The target was methyltransferase type 11 from Cytophagales.

Target sequence: MVEVFKTNISRNHQAERMVILLRKAFPVYQVNFDLEDCDKILRVKTRNIAVDPDNIIQIFTDYGFKCEVLADTVHEV

Starting antibody Fv, with heavy (HC) and light (LC) chains each numbered sequentially: VH: QVQLVQSGAEVKKPGASVKVSCKASGYTFDEYIIHWVRQAPGQGLEWMGWINPYLDQTNFAQIFQGRVTLTRDTSISTAYMDLNRLKSDDTAVYYCARGMGSSIPHHPHVMDVWGAGTTVTVSS VL: DIQMTQSPSSLSASVGDRVTITCQASQDISNRLNWYQQQPGKAPKLLIYDASTLHTGVPSRFSGSGSGTDFTFTISSLQPEDIGTYYCQQRRNGITFGGGTKLEIK

Modelled complex:
Amino acid sequence: MVEVFKTNISRNHQAERMVILLRKAFPVYQVNFDLEDCDKILRVKTRNIAVDPDNIIQIFTDYGFKCEVLADTVHEV
Amino acid sequence: QVQLVQSGAEVKKPGASVKVSCKASGYTFDEYIIHWVRQAPGQGLEWMGWINPYLDQTNFAQIFQGRVTLTRDTSISTAYMDLNRLKSDDTAVYYCARGMGSSIPHHPHVMDVWGAGTTVTVSS
Amino acid sequence: DIQMTQSPSSLSASVGDRVTITCQASQDISNRLNWYQQQPGKAPKLLIYDASTLHTGVPSRFSGSGSGTDFTFTISSLQPEDIGTYYCQQRRNGITFGGGTKLEIK
């Protein structure tokens, strides 16, 4: 399962710190940043467990960053 | 031993500014958020703001926006709170407090270690 | 901002009494509530975080419960050293303290 988040993380050392915090809070999540993307993407992957986005967002806001779930693929009209 | 040691008491006139220091020891200073909380005489606790010393990020209570500046000097493990345009109702004890938990659950807004406080008196 | 209403504002109790203090949030804060004790002339001290988790070294006579908007702090058997003012604090959105509850020993 994969959840994708838009963030305002702009520097590598910020991303490294957040990866450490997220892995400690959620040891079963695999987390990666894509800072080359304009949305400063965080990807959270699990094998069989649903991702809880509210707790991830809270960690970002607790440390002074923004984080929001990226909208799912828009349904065809 | 984890400690937060604050600067001494200050007496100020209305319109002045004050800078309170908070020196940390016994832990890795820049891994923990520092909160500032004040308490007017006979009153409750009032949260002012926090600083993340590593990321240099800050957040303030709305009533302090524009009057409070939070800074730090990581080389001496010290956080600072500057309050400007002082009024007589800014007379209070000013506390610094450490947010809990850089290595196990993230509770940066759980204040597990407190300084002894700094009395600031603003005489009118 | 999330407002925290603490009740009662003061109380007086005897050693051995069960003491209960309540805290109400103006909106849902999940379990993101802490309790602090401030003894006279001292800095605040963390007792409970996440509504019900005792901080290291806090005596088991202290407990907390609740979630959402209504929270309770209990001292099962009051001791002389428990004199002081007790504060709740929310950490769901921003940071807000309750008004405090002053506890005196008869």
């Amino acid at each position: 399962m994969v959840e994708v988040f838009k963030t305002n993380i702009s520097r590598n050392h910020q991303a490294e710190r957040m990866v450490i915090l997220l892995r400690k809070a959620f040891p079963v999540y695999q987390v990666n940043f894509d800072l080359e993307d304009c949305d400063k993407i965080l990807r959270v992957k699990t094998r069989n467990i649903a991702v809880d986005p509210d707790n991830i967002i809270q960690i970002f806001t607790d440390y002074g960053f923004k984080c929001e779930v990226l909208a799912d693929t828009v349904h065809e009209v | 031993q984890v400690q937060l040691v604050q600067s001494g008491a200050e007496v100020k006139k209305p319109g002045a500014s004050v800078k309170v220091s908070c020196k940390a020891s016994g832990y890795t200073f820049d891994e923990y958020i520092i909160h500032w909380v004040r308490q007017a005489p006979g009153q409750g606790l009032e949260w002012m703001g926090w600083i993340n010393p590593y990321l240099d990020q800050t957040n303030f209570a709305q009533i302090f926006q524009g009057r409070v500046t939070l800074t730090r000097d990581t080389s001496i493990s010290t956080a600072y709170m500057d309050l400007n345009r002082l009024k007589s109702d800014d007379t209070a004890v000013y506390y610094c407090a450490r947010g809990m938990g850089s290595s196990i659950p993230h509770h940066p807004h759980v204040m597990d270690v407190w300084g002894a406080g700094t009395t600031v008196t603003v005489s009118s | 901002d999330i407002q925290m209403t603490q009740s009662p504002s003061s109380l007086s109790a005897s050693v051995g009494d069960r003491v209960t203090i309540t805290c109400q949030a103006s909106q849902d804060i999940s379990n993101r509530l802490n309790w602090y004790q401030q003894q006279p002339g001292k800095a605040p001290k963390l007792l409970i975080y996440d509504a019900s988790t005792l901080h290291t070294g806090v005596p088991s006579r202290f407990s907390g419960s609740g979630s959402g908007t209504d929270f309770t702090f209990t001292i099962s058997s009051l001791q002389p050293e428990d004199i002081g003012t007790y504060y709740c604090q929310q950490r769901r959105n921003g940071i807000t303290f309750g008004g405090g509850t002053k506890l005196e020993i008869k």

No laboratory measurements stand behind these structures or binding outcomes; all are computed predictions.

## Design 1

HC W50→V + LC R32→L: predicted binding held steady versus the starting antibody, which remained the incumbent, our best design so far. That antibody had no reliable placement on the target, so we had no earlier contacts to compare. Neither new side chain touched the target consistently.

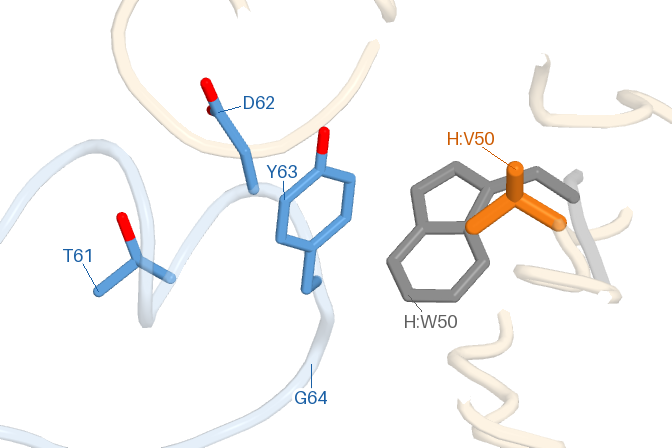
HC W50→V near target T61, D62, Y63 and G64, with the old side chain gray, the new one orange and target residues blue. Only one of the repeated predictions is pictured each time, with dashes for its possible hydrogen bonds; the text goes by what most predictions agree on, which may be fewer bonds.

## Design 2

The change was HC Y54→L, and the predicted hold on the target was neither tighter nor looser. With either a ring or a branched chain at this CDR-H2 position, the binding geometry stayed unresolved. The incumbent stood.

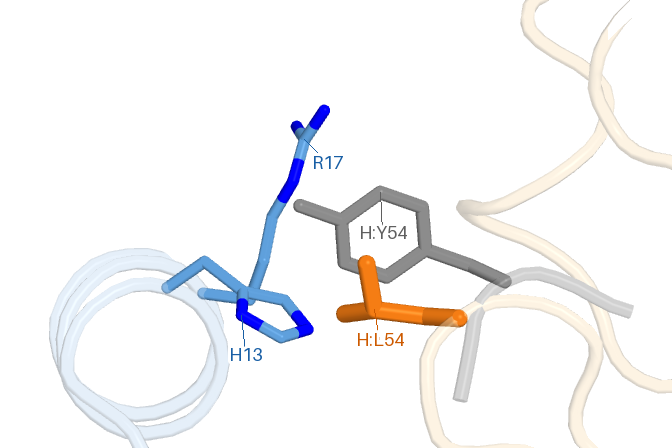
HC Y54→L beside target H13 and R17.

## Design 3

Here was the call for HC N52→S + LC R92→K: predicted binding was sharply up. Now we had a defined interface. The small serine in CDR-H2 rested against target Y63, while LC K92 in CDR-L3 made a backbone hydrogen bond to target Q58. Slimmer side chains may have let the loops settle, but neither replacement was tested alone. Both were carried forward in the new incumbent.

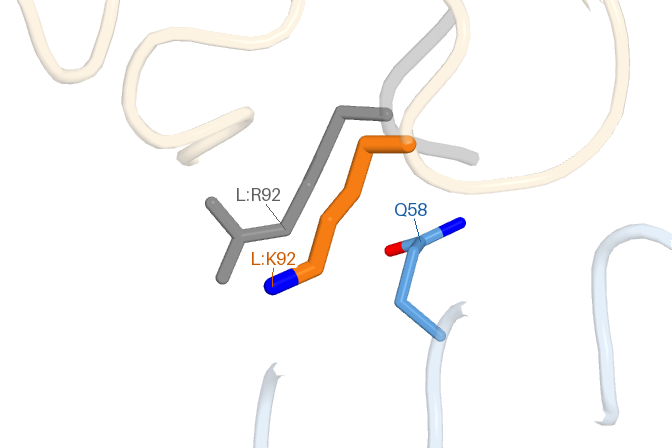
LC R92→K beside target Q58.

## Design 4

Against the target, HC T28→N + HC H106→F + LC R91→Y + LC K92→R made for a far worse predicted binder, with no dependable placement. In the incumbent, HC H106 lay against target L21, I59 and Y63 and hydrogen-bonded to that tyrosine, which a phenylalanine ring cannot do. But LC 92 had also reverted, while the other replacements altered positions with little or no contact. We could not single out a cause, and none was kept.

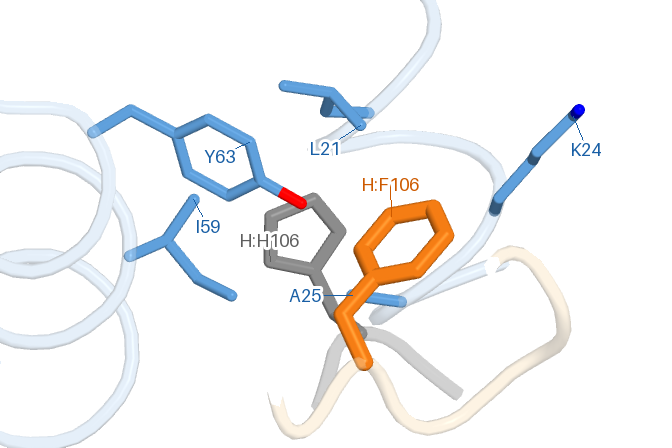
HC H106→F among target L21, K24, A25, I59 and Y63.

## Design 5

When HC Y54→H + HC D56→T + LC R32→N + LC R91→Y was applied, contact with the target was expected to weaken greatly. Previously, HC Y54 had leaned on target R17 and L21, HC D56 had hydrogen-bonded to target H13, and LC R32 had engaged target N55 and Q58. Disturbing them together may explain why this discarded design found no clear orientation.

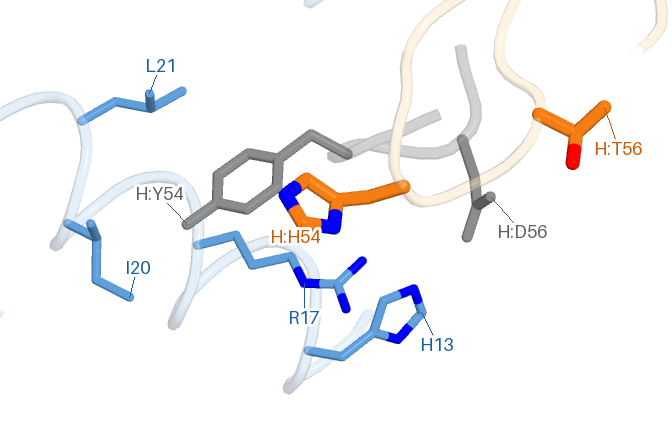
HC Y54→H + HC D56→T, overlaid on the earlier pose, near target H13, R17, I20 and L21.

## Design 6

HC L55→F + HC S102→D: computed binding stayed level with the incumbent, which was retained. Phenylalanine preserved leucine's contacts with target Q14, R17, L21, Y63 and F65 and added M18. Meanwhile, aspartate lost serine's hydrogen bond to target K24, and HC Y54 slipped off target L21. Gains and losses may have cancelled.

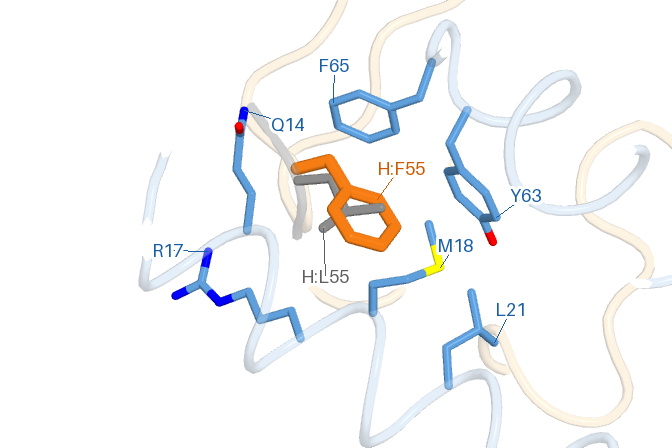
HC L55→F among target Q14, R17, M18, L21, Y63 and F65.

## Design 7

The change was HC I33→Y + HC Y54→D + HC L55→I + LC R91→A, and the modelled hold was far looser. New polar contacts appeared, including a salt bridge from HC D54 to target R17 and a hydrogen bond from HC Y33 to the backbone of target D62. Yet HC 54 and 55 both left target L21, and isoleucine reached only target Y63 and F65. Lost packing plausibly outweighed the gains, and the incumbent stayed.

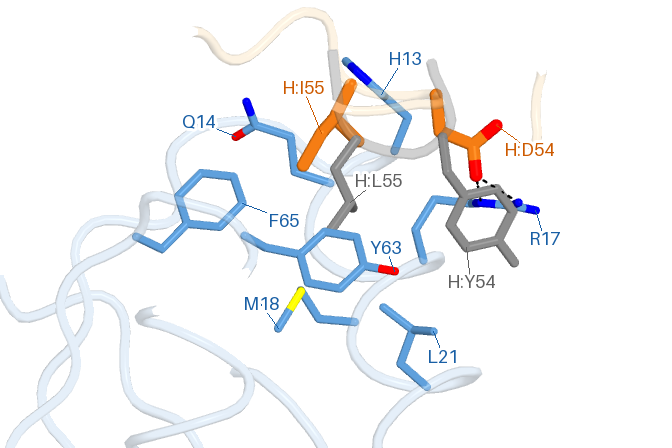
HC L55→I + HC Y54→D near target Q14, R17, L21, Y63 and F65.

## Design 8

The call for HC I33→V + HC H106→Y was that predicted binding was steeply down. Both original residues had touched target Y63. Shortening one while enlarging the other may have spoiled the fit around that ring, although no trustworthy structure emerged to check this. Both were dropped.

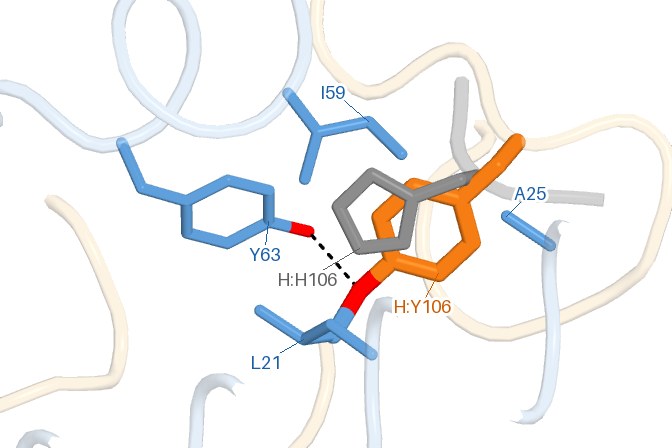
HC H106→Y among target L21, A25, I59 and Y63.

## Design 9

Against the target, LC R91→D made for a better predicted binder, and it became the incumbent. This CDR-L3 position only grazed target Q58 and D62, before and after, so the story lay with other residues. LC R32 gained a salt bridge to target D62, and LC K92 gained a hydrogen bond to target Q58. HC H106 traded its contacts with target Y63 for a hydrogen bond to the backbone of target L21, while HC D56 lost its bond to target H13. Perhaps reversing the charge helped position the basic light-chain side chains.

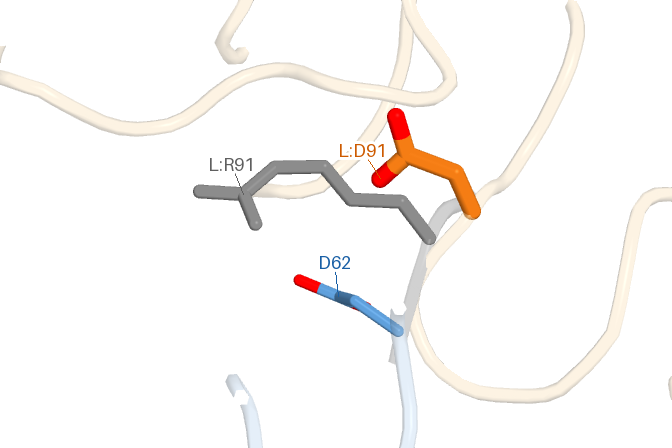
LC R91→D near target D62.

## Design 10

With HC S52→P + HC Y54→E + HC I104→Y + LC K92→R applied, contact was predicted to weaken severely, so the incumbent remained. Glutamate formed a salt bridge with target R17, but HC 54 and 55 again lost target L21. LC R92 kept only the backbone bond to target Q58, and the new proline and tyrosine found no lasting partners. As in design 7, a charge pair seemed a poor substitute for packing.

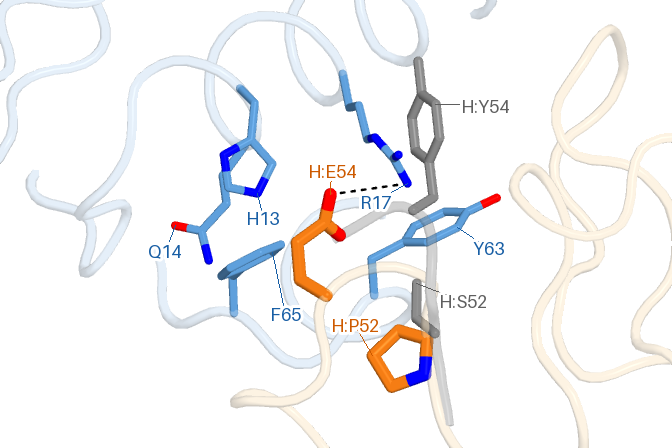
HC Y54→E + HC S52→P near target H13, Q14, R17, Y63 and F65, with the old binder overlaid on the new pose.

## Design 11

HC Y32→H + HC S102→L + HC H106→F + LC N31→K: predicted binding improved over the incumbent, and all four were carried forward. In CDR-H3, leucine nestled against target L21, which serine had merely brushed. Phenylalanine gave up histidine's hydrogen bond but covered target L21, K24 and I59. Elsewhere, HC D56 gained backbone hydrogen bonds to target R11 and Q14, and HC Q57 met target G64.

HC 32 and LC 31 made no consistent contact, so hydrophobic packing was a likely, though unisolated, explanation. Notice that HC H106→F had also appeared in design 4, in different company and with the opposite outcome.

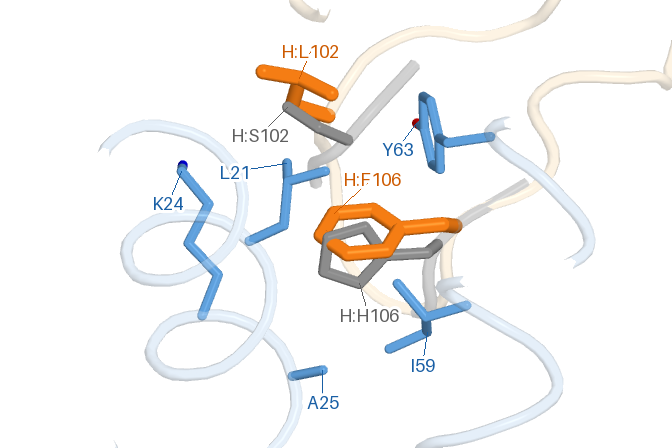
HC H106→F + HC S102→L among target L21, K24, A25, I59 and Y63.

## Design 12

The change was HC Y54→F, and the computed hold was neither tighter nor looser, so tyrosine stayed. Phenylalanine kept the backbone bond to target R17 and the packing against target R17 and L21, adding I20. The hydroxyl appeared dispensable.

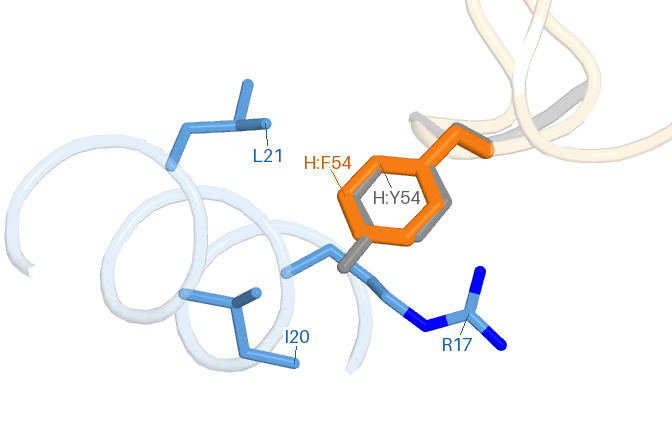
HC Y54→F beside target R17, I20 and L21.

## Design 13

Here was the call for HC S52→A + HC P53→F + HC D56→F + HC P108→E: expected binding was far down, with no convincing placement. HC 52 and 53 had only skimmed the target, but HC D56 had formed a salt bridge with target R11, which phenylalanine could not sustain. HC P108 had rested on target D62 and Y63, where glutamate risked charge repulsion. Either could have hurt, and nothing was kept.

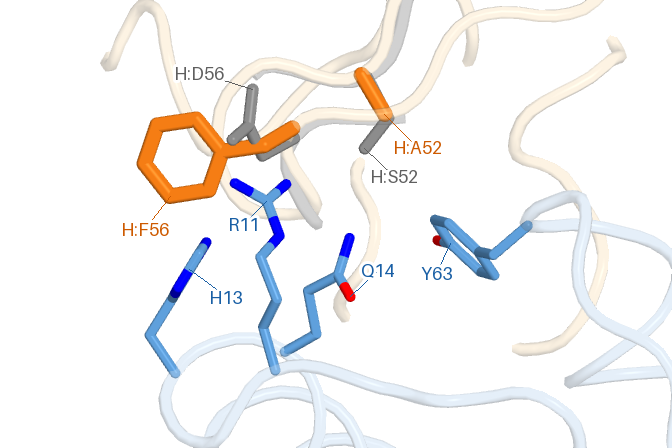
HC D56→F + HC S52→A, overlaid on the earlier pose, near target R11, H13, Q14 and Y63.

## Design 14

Against the target, LC R32→G + LC K92→R made for a much worse predicted binder, and it was set aside. Glycine removed the side chain that paired with target D62 and pressed against Q58, while arginine replaced the lysine bonded to that same glutamine. The placement became uncertain, suggesting that this light-chain patch helped anchor the antibody.

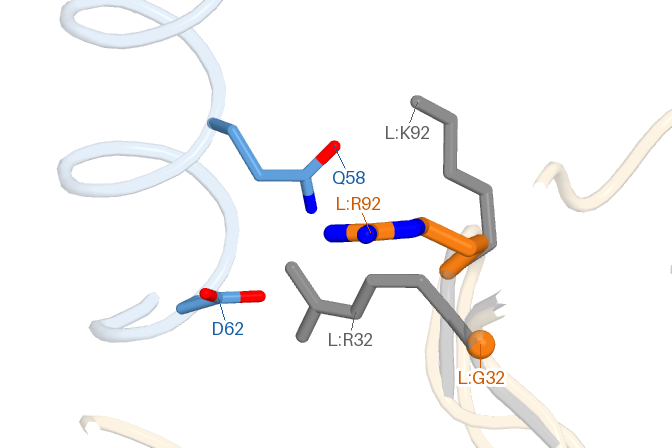
LC K92→R + LC R32→G, overlaid on the earlier pose, near target Q58 and D62.

## Design 15

When HC Y54→L + HC I104→G + HC M111→L + LC R32→N was applied, contact was expected to weaken drastically. HC L54 preserved tyrosine's contacts, and HC 111 stayed off the interface. However, glycine lost isoleucine's packing against target K24 and A25, and LC N32 let go of target Q58 and D62. Those losses were the likelier causes, and the incumbent stood.

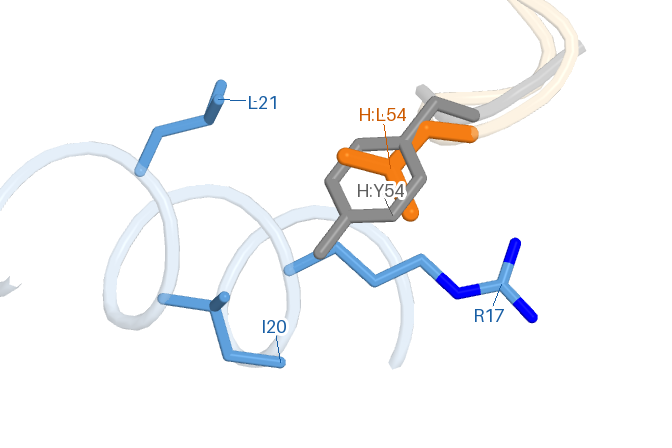
HC Y54→L beside target R17, I20 and L21.

## What the predictions favored

The best overall was design 11, predicted to bind far better than the start, with a well-defined modelled interface. It carried HC Y32→H + HC N52→S + HC S102→L + HC H106→F + LC N31→K + LC R91→D + LC R92→K.

Its sequence: VH: QVQLVQSGAEVKKPGASVKVSCKASGYTFDEHIIHWVRQAPGQGLEWMGWISPYLDQTNFAQIFQGRVTLTRDTSISTAYMDLNRLKSDDTAVYYCARGMGLSIPFHPHVMDVWGAGTTVTVSS VL: DIQMTQSPSSLSASVGDRVTITCQASQDISKRLNWYQQQPGKAPKLLIYDASTLHTGVPSRFSGSGSGTDFTFTISSLQPEDIGTYYCQQDKNGITFGGGTKLEIK

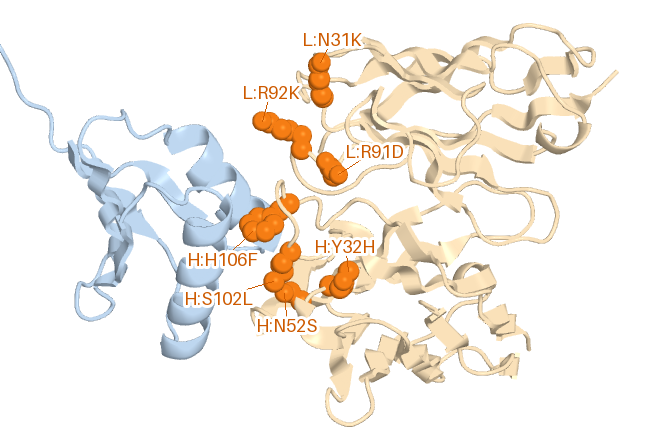
The whole final complex, with the target pale blue, the binder pale orange and side chains differing from the start as orange spheres.

So what did this target want? The predictions favored hydrophobic cover around target L21 and Y63: tyrosine or phenylalanine at HC 54, leucine or perhaps phenylalanine at HC 55, and nonpolar HC L102, I104, F106 and P108, supported by HC I33 and W50.

Around that core, they favored polar partners: HC D56 for target R11, LC R32 for target D62, and LC K92 for target Q58. Aspartate at LC 91 was the only improvement isolated, and it apparently acted indirectly.

They disfavored designs that put an acid at HC 54, removed those salt bridges, restored arginine at LC 92, or replaced the packing residues HC I104 or P108, although each of those warnings came from several replacements made together.